The target is a predicted transcriptional regulator from Actinomycetes. Its binding site is almost entirely helical, formed by two separate stretches of the chain that mix nonpolar side chains with polar and charged ones.

Target sequence: MRTAPSVTPALSPHDTHEHHDHPEVGPAHRDLIAQVLDTWSLQVLAELCDRPSRFNELRRAIPAVTQKSLTATLRRLERNGVVAREVVATRPVAVRYSITPLGKTFREPVDALLAWTTAHMADVEQAREAFDDATDAEHDVR

The binder is a 75-residue minibinder that meets this site with two helices.

Starting binder sequence: PSREERLQAAIDELYLLTAILIWLKKRIKMVKREIAEAGGHDPKLEKLLRKLQKAARFVQREVDKAKRKKARLKQ

Folding the sequences together gives this model.
Amino acid sequence: MRTAPSVTPALSPHDTHEHHDHPEVGPAHRDLIAQVLDTWSLQVLAELCDRPSRFNELRRAIPAVTQKSLTATLRRLERNGVVAREVVATRPVAVRYSITPLGKTFREPVDALLAWTTAHMADVEQAREAFDDATDAEHDVR
Amino acid sequence: PSREERLQAAIDELYLLTAILIWLKKRIKMVKREIAEAGGHDPKLEKLLRKLQKAARFVQREVDKAKRKKARLKQ
């Protein structure tokens, strides 16, 4: 039974040469987070979690969205693997969008974030007021 | 900010709060269905359901406030 490496590990497969020091939140991570939390993405995901839908069904379900915004939102969600687009007929062409298995995994973290904000919003507002009162006092002293 | 800028901010806030409420209502429906499929008792899902319902009641009040704010700014 071996409890330690038998080799001085200056270079090993586990030290990989890709990114040695620290994992980082990169641009792709920030883009994904922003897309999950925006107004149109949340509403599209909510509709598609309920049932697959065609473009115009989504427009009717989200009355405030423009065609341009819905198109852009669906394209971003599809590019991120969260929504699948399927041609379901060809004469005439009919397209249906659905949430993917990857997309379904967003339900838990979104639920948790929304529960957190609900539970703590009073504390956040209290902190904001204290900050704003202190900032106003500093300005008045000038 | 101008009246127009305050109105646009109220519209944007209402849109976001509405999206959050729609998410919560659909999640509540899904979780209730999952509890029923599990035979009517699942402590983890029941705890989640209570959290979502609490959040939905809170967000519903915020939507109602945002609607009144928007209406006042349009007058």

Every structure and every verdict on binding here comes from computation, with no experimental measurement behind it.

In the starting model, the binder's first helix presents A19, I20, I22, W23, L24, K26, R27 and M30 to the target, spanning the stretch from T39 to D50 and the stretch from R107 to L114. The binder's second helix lays L52, A55 and F58 along the target between D111 and M121. Each step below makes one or two swaps in the binder and is compared with the parent sequence, meaning the best design up to that point.

## Step 1: K54R

Computed against the parent sequence, K54R is flat for binding. The lysine, on the second helix, only grazes target T118, whereas the arginine rests against it. Elsewhere, binder R33 picks up a salt bridge to target D50. The swap preserves the positive charge, and the added contacts apparently count for little, so K54 stays.

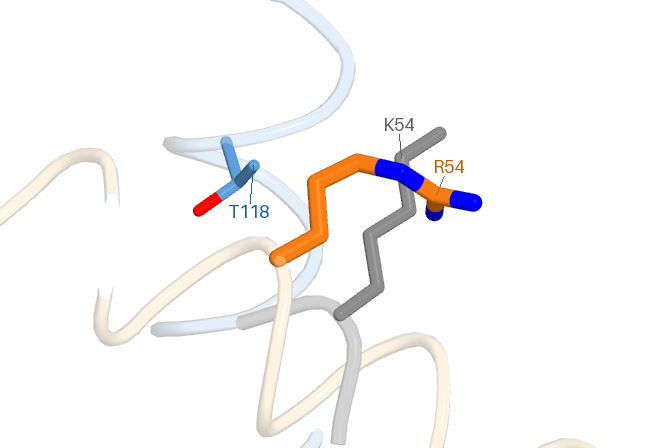
The K54R swap beside target T118, with the old side chain in gray, the new one in orange and the target's residue in blue. Each close-up shows one of several predicted models, with close polar atoms joined by dashes; the text follows the consensus of the predictions, so the two can differ.

## Step 2: R27W

One would expect the R27W variant to bind more weakly than the parent sequence. On the first helix, R27 lies against target R107 and D111 and forms a salt bridge with D111. Tryptophan removes the close approach of two positive charges, but it also gives up that bridge, and the model can no longer place the binder with confidence. The lost charge pair or the bulk of the ring could be responsible. The swap is dropped.

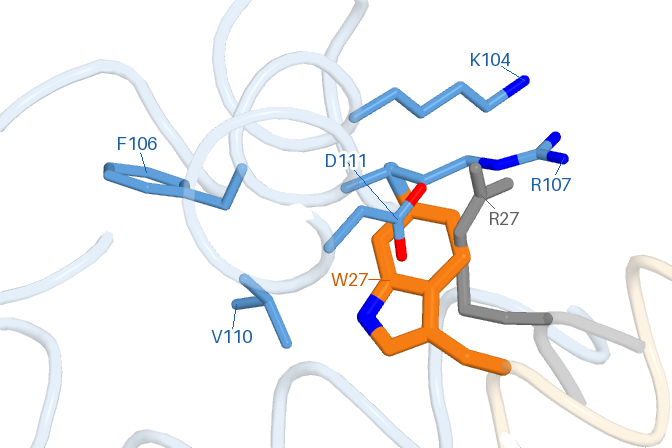
R27W, shown with target K104, F106, R107, V110 and D111.

## Step 3: A19H and W23L

A19H with W23L is a probable impairment to predicted binding. Both positions are on the first helix. A19 nestles against target T39, L42 and Q43, while W23 touches target L45, A46, R107, V110 and L114 and hydrogen-bonds to D111.

The variant has no reliable docked position. Histidine may crowd a space suited to a methyl group, and leucine offers neither the broad face of tryptophan nor its hydrogen-bond donor. Because the swaps come together, this step cannot divide the blame, and neither is kept.

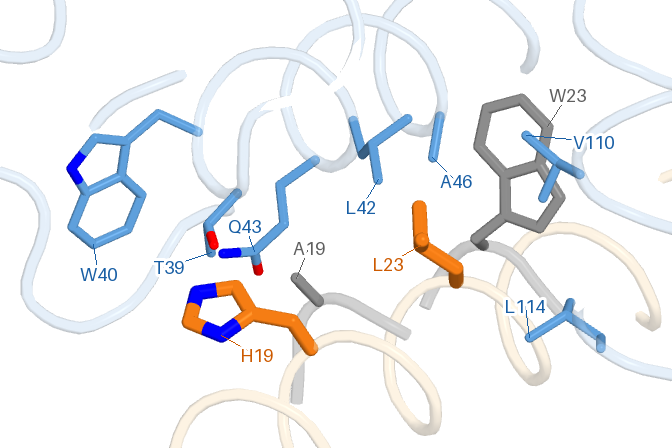
A19H and W23L among target T39, W40, L42, Q43, A46, V110 and L114.

## Step 4: R27A

Per the model, R27A probably lowers affinity for the target. Alanine is too short to reproduce arginine's contacts with target R107 and D111, and the binder's placement is again uncertain. Since a small replacement and a large one both fare worse, crowding alone is a poor explanation. More likely, the salt bridge to D111 is worth more than any repulsion from R107 costs. The binder keeps R27.

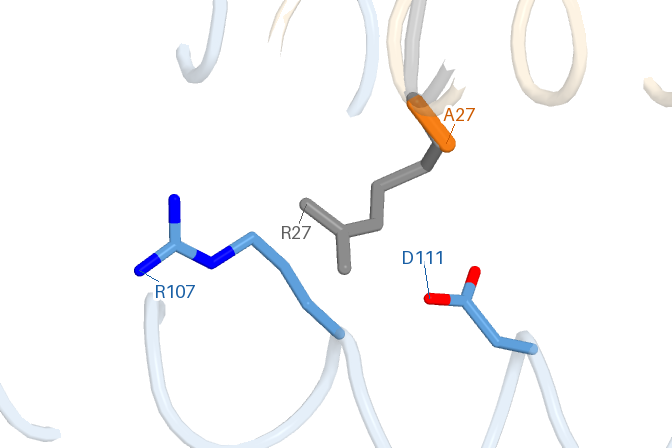
R27A laid onto the parent's pose, with target R107 and D111.

## Step 5: M30V

Consider M30V, which is predicted to leave binding about where it is. Methionine reaches from the first helix to target C49 and R107, while the shorter, branched valine touches target D50 instead. Binder K29 and R33 also gain salt bridges to D50. These gains may offset the losses, or the position may simply be tolerant. The parent sequence is unchanged.

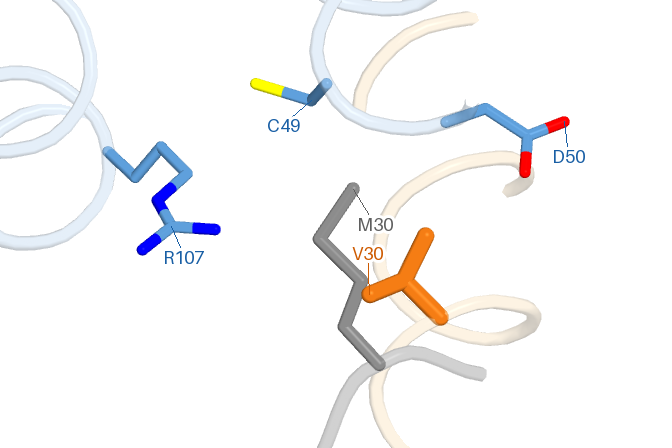
M30V near target C49, D50 and R107.

## Step 6: F58Q

The computed comparison of F58Q with the parent sequence comes out level. Phenylalanine on the second helix leans on target T118 and M121, and glutamine retains only the T118 contact. This suggests that the aromatic ring and its contact with M121 contribute little. With nothing gained, F58 remains.

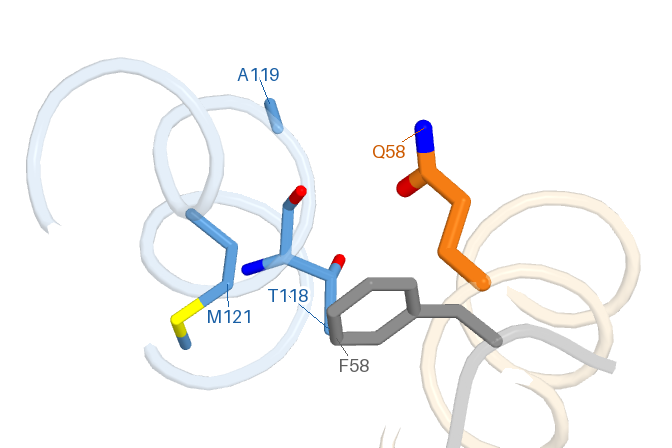
F58Q alongside target T118, A119 and M121.

## Step 7: L16F

The L16F variant would be expected to bind more tightly than the parent sequence. On the first helix, leucine and phenylalanine alike only brush target L37, T39 and L42. A larger, flatter side chain might cover this partly nonpolar patch better, but the contacts do not explain the gain. L16F is carried forward into the parent sequence.

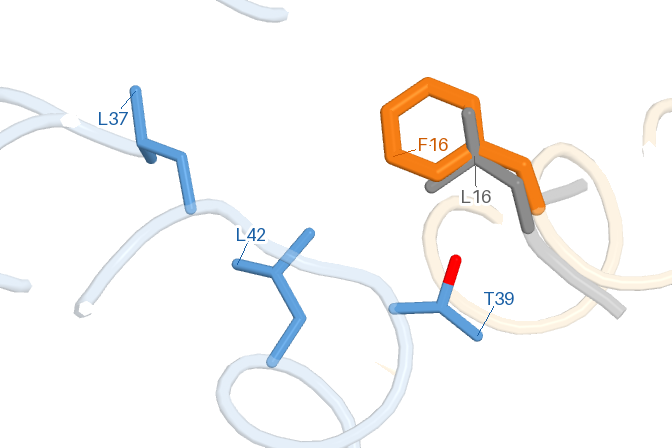
L16F facing target L37, T39 and L42.

## Step 8: K26Y

For K26Y, the prediction is a severe impairment. K26, on the first helix, rests on target A46 and forms salt bridges with target E47 and D50. Lysine suits such a spot because its flexible chain can carry a positive charge between neighboring carboxylates. Tyrosine is neutral and rigid, and with it the model finds no convincing arrangement of the complex. The swap is discarded.

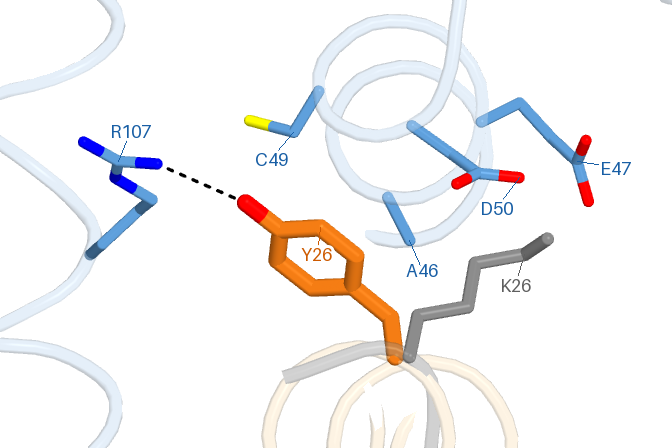
K26Y with target A46, E47, C49, D50 and R107.

## Step 9: K26L

According to the model, K26L probably lowers affinity sharply. Leucine could in principle offer target A46 a nonpolar surface, but it cannot pair with E47 or D50, and no dependable pose emerges. An aromatic and an aliphatic replacement both do badly, which points to the positive charge as the missing feature. K26 is retained.

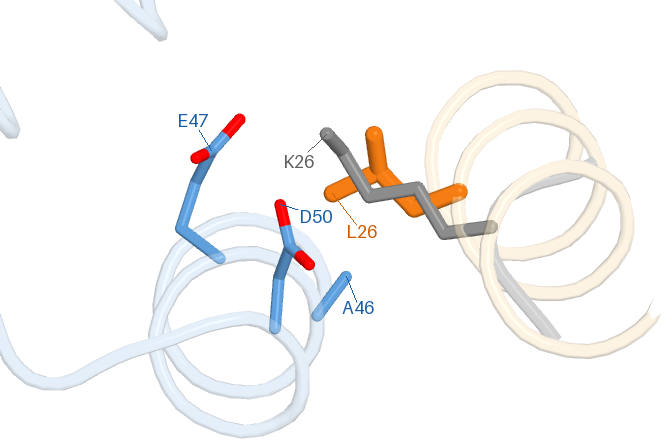
K26L next to target A46, E47 and D50.

## Step 10: L48Q

Take L48Q, which tends to leave modelled binding alone. Leucine on the second helix makes only glancing contact with target D111, and glutamine does the same. Exchanging a nonpolar side chain for a neutral polar one seems to matter little where neither engages the target. The parent sequence keeps its leucine.

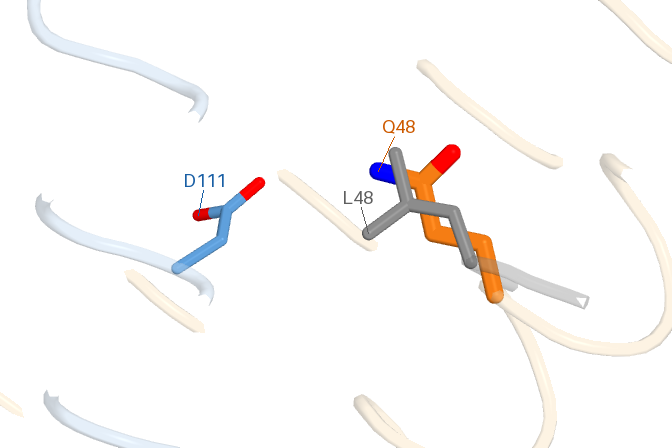
L48Q and target D111.

## Step 11: A19E

Set against the parent sequence, A19E computes as strongly negative for binding. In the current parent, the alanine sits against target T39 and Q43, and with glutamate the binder has no trustworthy placement. A longer, charged side chain probably lacks room here and would pay a price for shedding its water. This fits the result of step 3, which includes histidine at this position, although only the present swap tests the position alone. A19 stays.

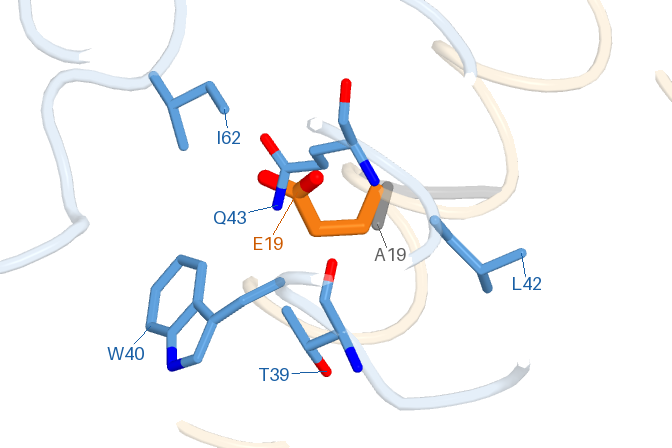
A19E laid onto the parent's pose, with target T39, W40, L42, Q43 and I62.

## Step 12: I22T

One would expect I22T to make the binder hold the target more tightly than the parent sequence does. In that parent, the isoleucine on the first helix only skims target Q43. Threonine lightly touches Q43, A46 and E47. Nearby, binder K26 now lies against target D50, while binder W23 loses a contact with target L42.

A smaller, polar side chain may suit this polar edge and let the lysine settle, though such subtle changes leave the cause uncertain. I22T joins L16F in the parent sequence.

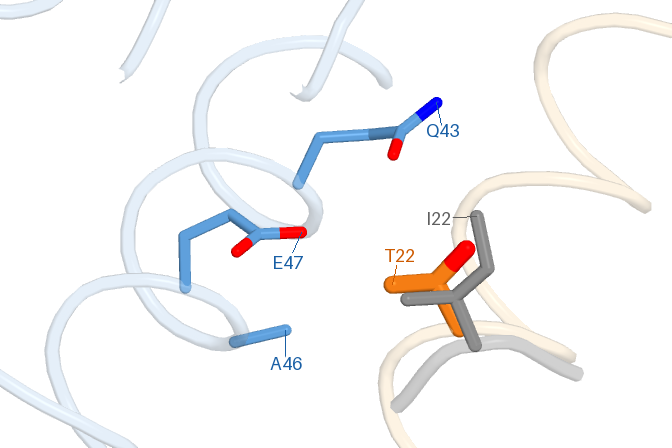
I22T beside target Q43, A46 and E47.

## Step 13: G40E

G40E is a probable wash for predicted binding. The position lies in a binder loop, where neither glycine nor glutamate makes lasting contact with the target. The added charge presumably has no partner within reach, and the swap is not adopted.

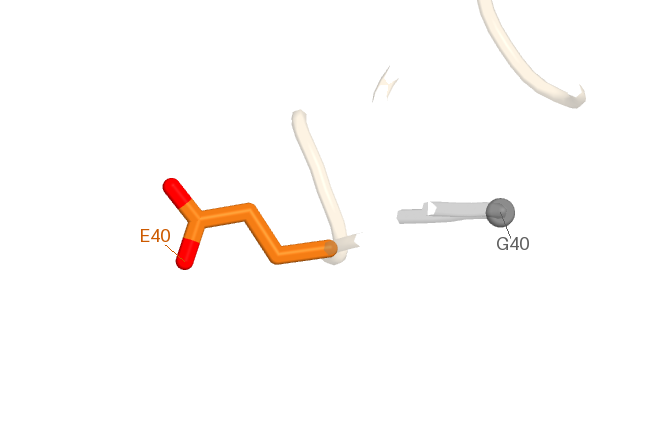
G40E, with the old binder laid onto the new pose and no target residue close enough to draw.

## Step 14: W23K

Per the model, W23K probably causes a large drop in affinity. Tryptophan spans both stretches of the site, touching target L45 and A46 on one side and R107, V110 and L114 on the other, with a hydrogen bond to D111. Lysine might in principle pair with that aspartate, but it cannot cover the same nonpolar surface, and the complex no longer takes a well-defined form. Together with step 3, this suggests that the broad ring matters. W23 is kept.

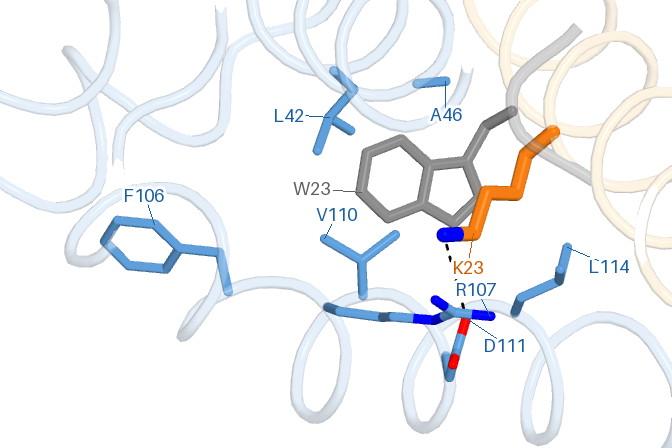
W23K surrounded by target L42, A46, F106, R107, V110, D111 and L114.

## Step 15: V59Y

Consider V59Y, which is predicted to improve binding greatly. Valine on the second helix has no persistent contact with the target, whereas tyrosine reaches across to hydrogen-bond with target T117. Its ring probably acts as a rigid spacer, delivering a hydroxyl group over a gap that valine cannot span. V59Y enters the parent sequence alongside L16F and I22T.

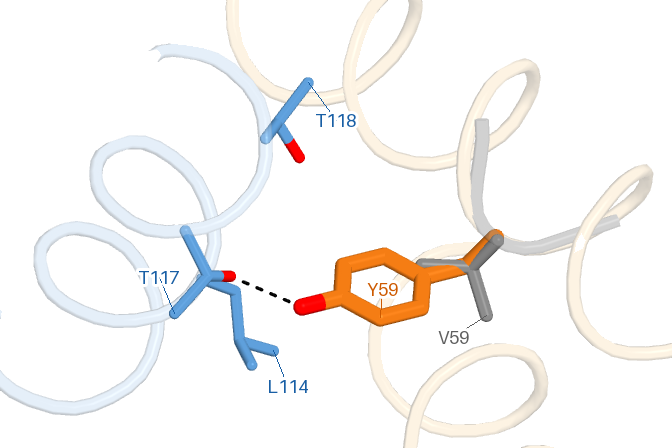
V59Y with target L114, T117 and T118.

## Step 16: K70V

Computed against the parent sequence, K70V makes no real difference to binding. The position is far along the second helix, and neither lysine nor valine holds any contact with the target, which probably explains the indifference. K70 remains.

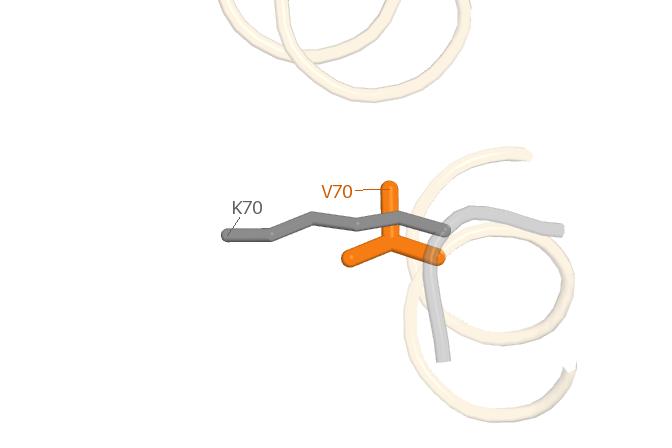
K70V, with no target residue near enough to be shown.

## Step 17: L48R and A55S

The variant carrying L48R and A55S would be expected to bind more tightly than the parent sequence. Both swaps are on the second helix. Where L48 only grazes target D111, arginine forms a salt bridge with target E108. Where A55 rests against target T118, serine stays small and makes a hydrogen bond to it.

Each new side chain thus finds a complementary partner. The flat result for glutamine in step 10 is compatible with a role for charge at binder position 48, but neither of the present swaps is tested alone, so the credit belongs to the pair. Both are carried forward.

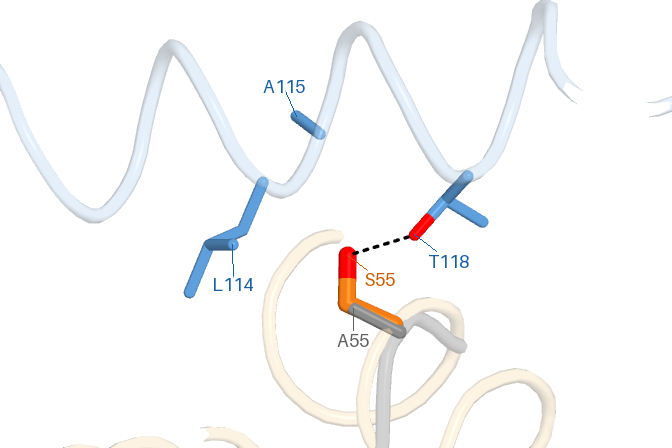
A55S beside target L114, A115 and T118.

## What this target wants from a binder

The best design of the series carries L16F, I22T, L48R, A55S and V59Y. Its predicted binding ranks far above that of the start, and its interface is modelled with confidence.

Final binder sequence: PSREERLQAAIDELYFLTAILTWLKKRIKMVKREIAEAGGHDPKLEKRLRKLQKSARFYQREVDKAKRKKARLKQ

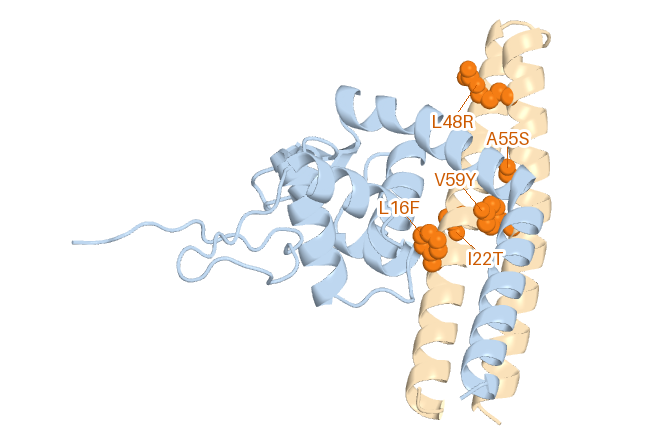
The whole final complex, with the target in pale blue, the binder in pale orange and the side chains that differ from the start as orange spheres.

On the binder's first helix, the predictions favor a very small residue at 19, against target T39, L42 and Q43, and tryptophan at 23, covering nonpolar surface while hydrogen-bonding to target D111. They also favor positive charges beside this core, with lysine at 26 for target E47 and D50 and arginine at 27 for target D111. Phenylalanine at 16 and threonine at 22 are preferred for less clear reasons. Binder Y15 touches target W40 and A64, and binder I20 and L24 touch target L114, but no step tests them.

On the second helix, the predictions favor side chains that reach polar partners. The clearest case is tyrosine at 59, which in the final model lies on target L114 and hydrogen-bonds to T117. Arginine at 48 and serine at 55, facing target E108 and T118, are favored as a pair. Binder positions 30, 40, 54, 58 and 70 tolerate the swaps tried without benefiting from them.

The changes to avoid, by these predictions, are putting a large or charged side chain at binder position 19, giving up the tryptophan ring at 23, and removing the positive charge at 26 or 27.